Engineer: A tryptophan stands out at this site, in a loop near the end of a flatworm NHL repeat protein. What does the predicted interface look like?

The target sequence is: MRPMDVAETINGNYLISDYELHCVTVFSPTGVYISRFGQRYLAGPKGLIADSRGRILVVDQKSCMVCIFKPTGKFINRFGARGVADNQFTNPISVAVNSQDEIYVSDYAQHSIKVFDFNGLYLFKFGVPGMDPGMLHAPTGLAFDRADNLYISDWGNNRVQVSFVSQWLFTICHVECADLNFL

The starting 92-residue minibinder is: MTFLERLQKLLDEFKEGKITVDQYLEKAKEIFEEIMEKYPVTAPQKRHYLHINELGVEIKAAAGDKKKAAKVMEELLKEAKKLMAVIEKEQQ

Analyst: That tryptophan is Trp168. Binder helix 2 lies along its loop, while helix 3 reaches the strands carrying Phe124 and Phe126. Residues we name from 99 upward are the target's, and lower numbers are the binder's. All structures and binding effects here are computed, not measured.

Engineer: Take V41Y+L76F. Val41, in a loop, touches Val165, and Leu76, in helix 4, touches Phe170.

Analyst: Predicted affinity decreases. Tyr41 finds no stable partner, Phe76 meets Trp168 instead, and Leu25, Lys46 and Arg47 lose contacts. Either larger ring could be disturbing the fit.

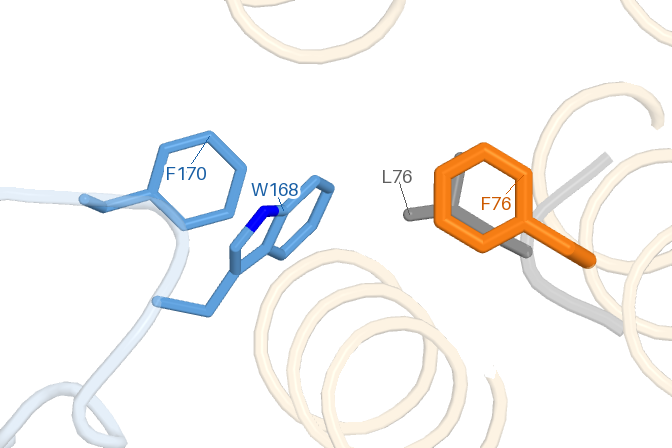
L76F beside target Trp168 and Phe170, with the old side chain gray, the new one orange and target residues blue. The close-ups each come from a single predicted structure, whose polar contacts are dashed; only those that persist from model to model count as bonds in the text.

Engineer: What about N53F? In helix 3, Asn53 hydrogen-bonds to the Thr171 backbone.

Analyst: The score is essentially level. The binder shifts, bringing Phe53, Phe32 and Ile52 against Trp168 while Leu25 and Lys29 leave Phe170. Gains and losses seem to cancel.

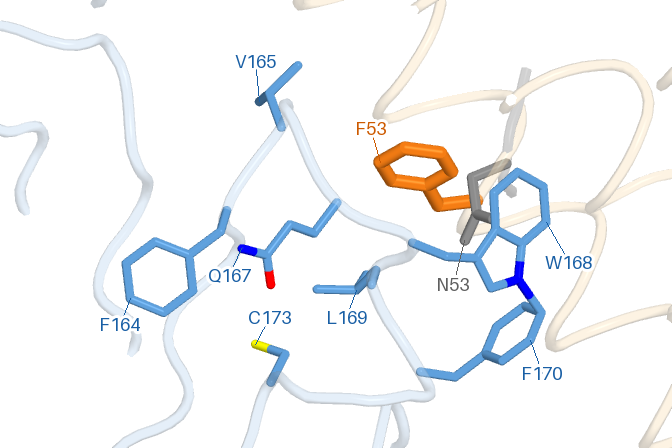
N53F with the target stretch around Trp168 and Phe170.

Engineer: H51Y changes a helix 3 histidine resting on Phe124.

Analyst: It is inferior by the score. Tyr51 still rests there and Leu50 adds Tyr104, so the contacts don't explain the decline.

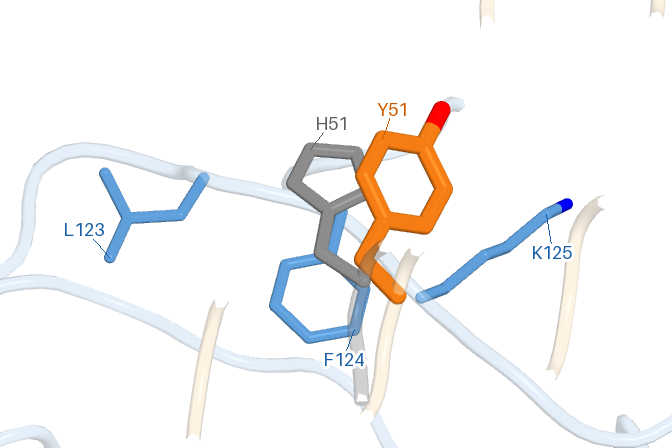
H51Y near target Leu123, Phe124 and Lys125.

Engineer: And M36I? Met36, in helix 2, lies against Val165 and Ser166.

Analyst: Predicted affinity holds steady. Ile36 only grazes Val165, suggesting that methionine's packing contributes little.

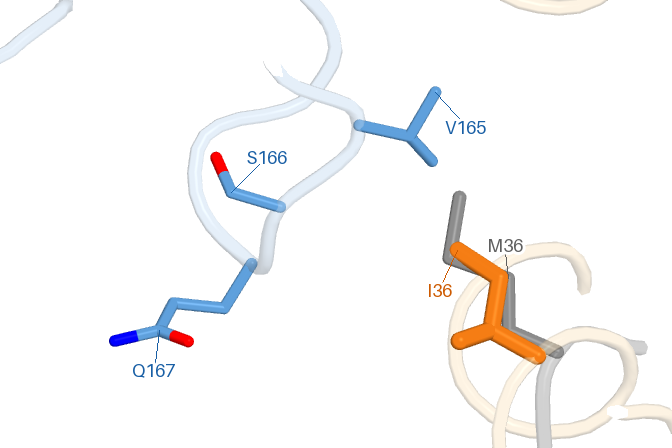
M36I near target Val165, Ser166 and Gln167.

Engineer: In L25K+A43G, Leu25 of helix 2 touches Phe170, and Ala43 of helix 3 touches Asp148.

Analyst: The design scores about the same. Lys25 keeps the Phe170 contact, plausibly through its hydrocarbon stem, and Gly43 just brushes Ser99 and Asp148.

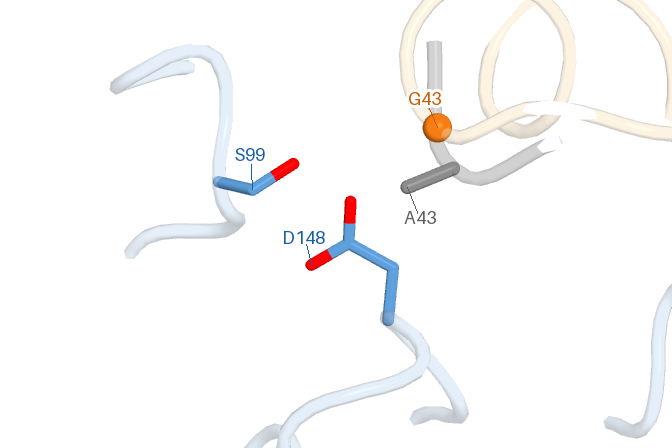
A43G with target Ser99 and Asp148.

Engineer: M36E+H51R puts charges where Met36 meets Val165 and Ser166 and where His51 meets Phe124.

Analyst: Predicted affinity decreases sharply. No reliable binding arrangement emerges, so neither the contacts nor the responsible substitution can be identified.

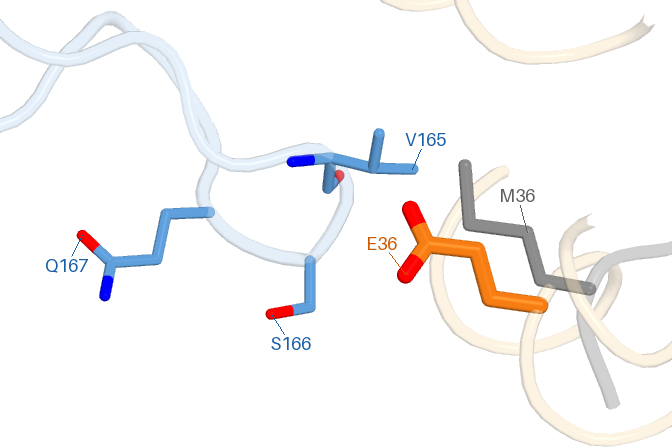
M36E beside target Val165, Ser166 and Gln167.

Engineer: E33R reverses a helix 2 charge that sits against Gln167.

Analyst: The score hardly moves. Arg33 makes no lasting target contact, so the glutamate's contact looks dispensable.

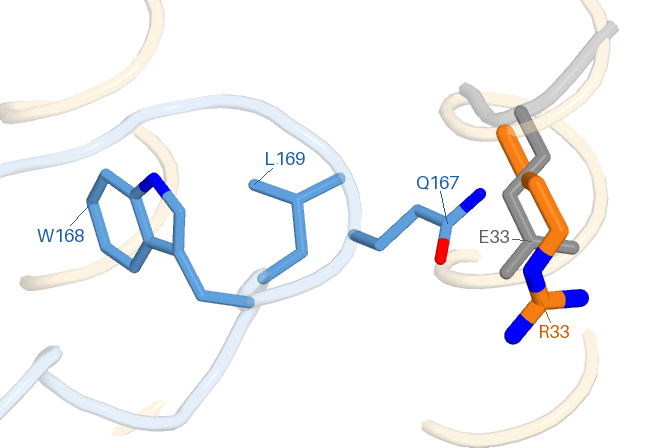
E33R near target Gln167, Trp168 and Leu169.

Engineer: How does M36K fare, replacing the methionine on Val165 and Ser166?

Analyst: Predicted affinity increases greatly, making this the incumbent. Lys36 hydrogen-bonds to the Val165 backbone. Leu50 gains Tyr104, Asn53 gains Leu169 and Glu54 bonds to Ser163, although Val41, Ala43 and Lys46 give up contacts. The amine probably anchors the loop through a carbonyl, which methionine and isoleucine cannot do.

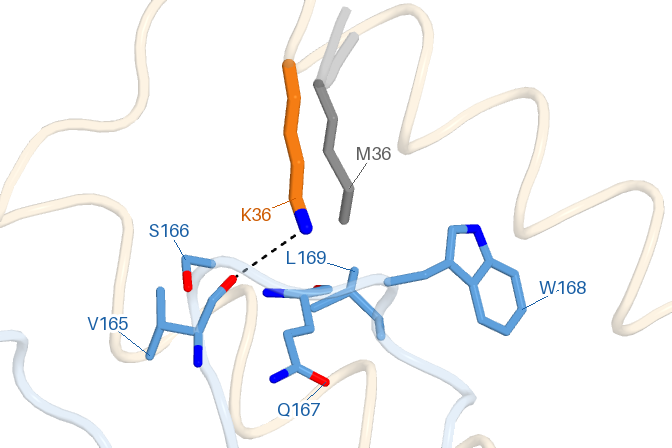
M36K along the target loop from Val165 to Leu169.

Engineer: On that incumbent, consider N53G. Asn53 now touches Leu169 and bonds to the Phe170 backbone.

Analyst: It is far inferior by the score. Gly53 scarcely reaches Trp168 and Leu169, and Glu54 trades Ser163 for the Gly127 backbone. Since phenylalanine was tolerated earlier, the cost may lie in having no side chain, or in glycine loosening the helix.

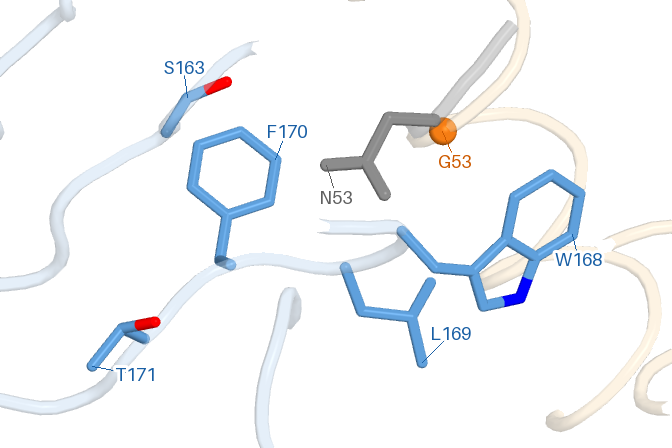
N53G with target Ser163 and Trp168 through Thr171.

Engineer: V41A trims a loop residue that now only skims Val165.

Analyst: Predicted affinity decreases. Ala41 skims it too, but Leu50 loses Phe126 and Glu54 again swaps Ser163 for Gly127. Valine may help position helix 3 indirectly.

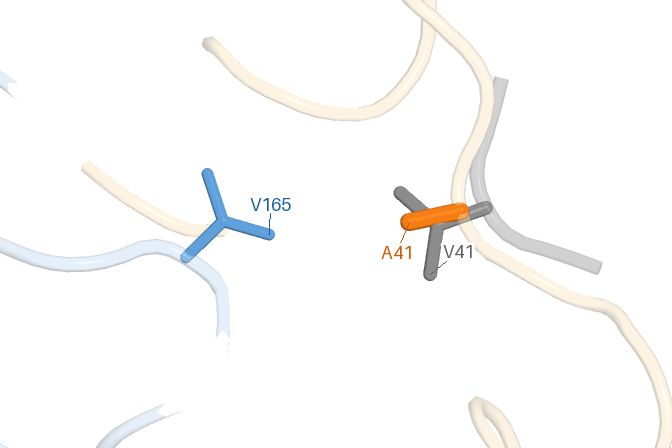
V41A beside target Val165.

Engineer: L10A is in helix 1, where Leu10 has no consistent target contact.

Analyst: There is a large decrease in predicted affinity. Ala10 also stays clear of the target, yet the bond from Glu54 to Ser163 disappears. Leucine probably supports the binder's own fold.

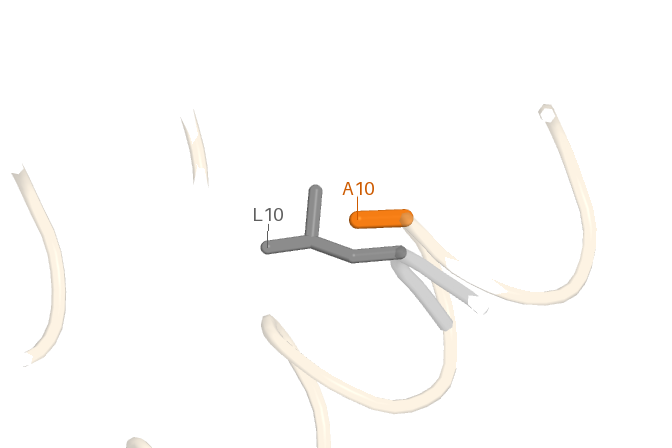
L10A, with no target residue close enough to draw.

Engineer: A28V enlarges a helix 2 alanine that touches Phe170.

Analyst: That is inferior by the score. Val28 contacts Trp168 instead. Its branched side chain may suit this spot less well, at least in this background.

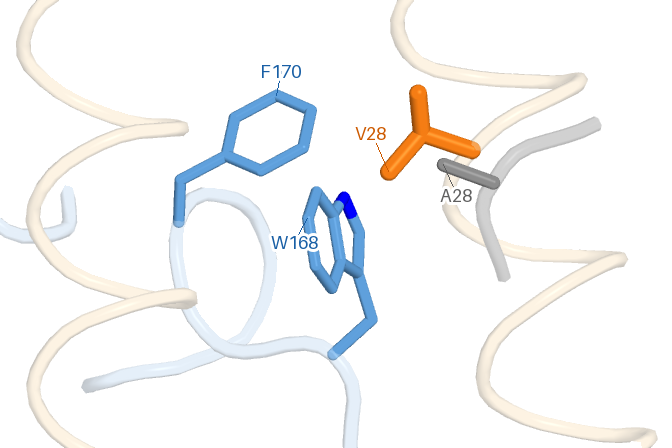
A28V with target Trp168 and Phe170.

Engineer: And A28V+E54Y? Ala28 touches Phe170, while Glu54, in helix 3, lies on Phe126 and bonds to Ser163.

Analyst: This pair is superior by the score and becomes the incumbent, retaining Lys36. Val28 has no persistent target contact, while Tyr54 packs against Phe126 and Gly134. Because A28V alone lost ground, tyrosine is the likely source of the gain, its ring perhaps suiting that surface better than a carboxylate.

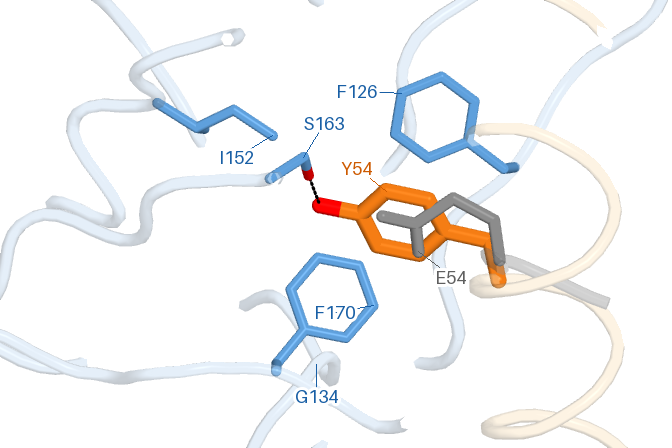
E54Y among target Phe126, Gly134, Ile152, Ser163 and Phe170.

Engineer: One helical turn along, E58F replaces a glutamate touching Val128.

Analyst: Predicted affinity decreases steeply. Phe58 still touches Val128, and Asn53 gains a bond to the Gln167 backbone, so the contacts offer no clear cause.

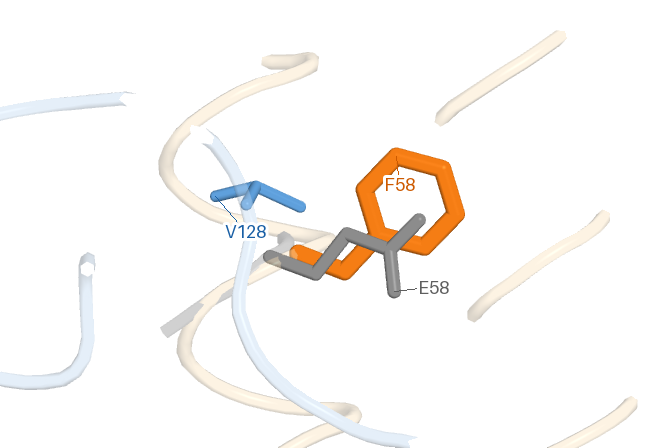
E58F beside target Val128.

Engineer: What of K46M? Lys46, in helix 3, bonds to the Ala147 backbone and lies against Asp148 and Val165.

Analyst: The design is inferior by the score. Met46 preserves the packing but loses the hydrogen bond. The amine seems to matter, perhaps also for its charge near Asp148.

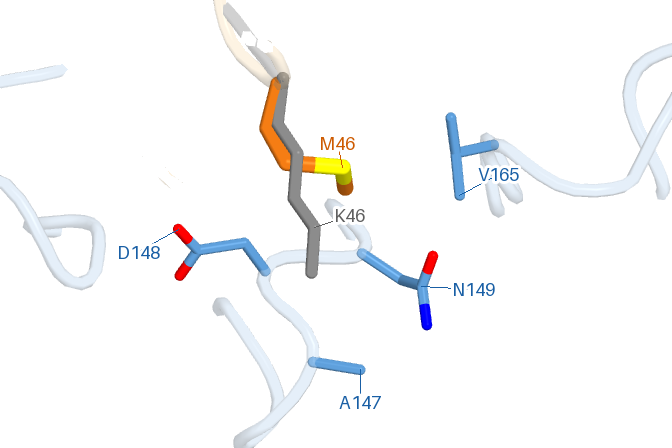
K46M with target Ala147, Asp148, Asn149 and Val165.

Engineer: N53D makes the residue against Leu169 acidic.

Analyst: Predicted affinity is about unchanged. Asp53 lightly touches Phe170 and Thr171, and Leu50 loses Tyr104. The asparagine amide appears unnecessary.

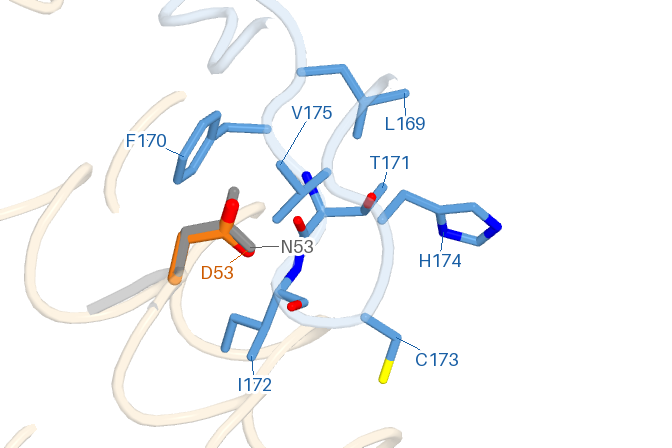
N53D along the target stretch from Leu169 to Val175.

Engineer: K36I+N53Y changes both the lysine bonded to the Val165 backbone and the asparagine on Leu169.

Analyst: It roughly ties the incumbent, which stays. Ile36, Tyr53, Phe32 and Tyr49 all meet Trp168, and Tyr53 also reaches Phe170. That packing may offset the lost hydrogen bond, though the two effects cannot be separated.

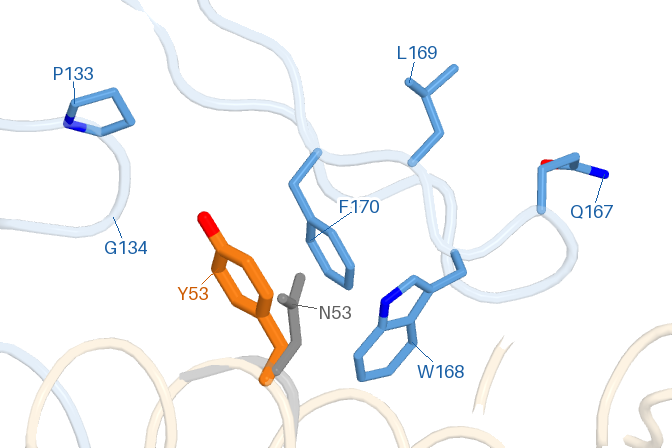
N53Y near target Pro133, Gly134 and Gln167 through Phe170.

Engineer: Y49L removes a helix 3 ring that rests on Val165.

Analyst: The score stays comparable. Leu49 makes only glancing contact with Val165, while Phe32 gains Trp168 and Lys60 gains Phe170, possibly compensating.

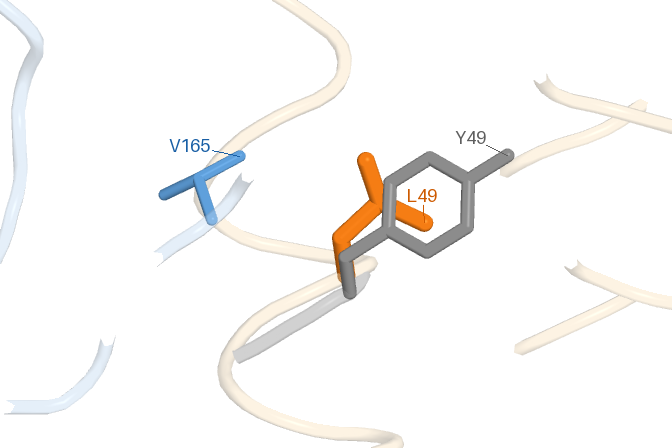
Y49L beside target Val165.

Engineer: Which design is best overall?

Analyst: The one carrying A28V+M36K+E54Y. It is far superior to the start by the score, and its interface is predicted with confidence.

Its sequence is: MTFLERLQKLLDEFKEGKITVDQYLEKVKEIFEEIKEKYPVTAPQKRHYLHINYLGVEIKAAAGDKKKAAKVMEELLKEAKKLMAVIEKEQQ

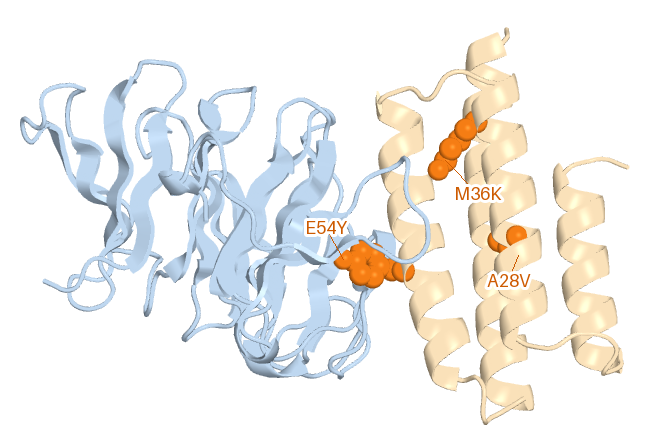
The final complex, with the target pale blue, the binder pale orange and side chains that differ from the start as orange spheres.

Engineer: So what does this target want from a binder?

Analyst: The predictions favor a helix that covers its aromatic strands, with lysines bonding to the neighboring loop backbones: Lys36 to Val165 and Lys46 to Ala147. At 54 they favor tyrosine against Phe126 and Gly134, though it appears only together with Val28. Leu50 lies against Tyr104, Phe124, Phe126 and Leu150, and Arg47 forms a salt bridge with Glu102, but neither is varied here.

They also favor keeping His51, Glu58, Val41 and the likely structural Leu10. Position 49 accepts leucine, and 53 accepts polar or aromatic side chains. They argue against glycine at 53, tyrosine at 51, phenylalanine at 58, methionine at 46 and the M36E+H51R pair. Extra contact with Trp168, prominent as it is, never by itself signals better predicted binding.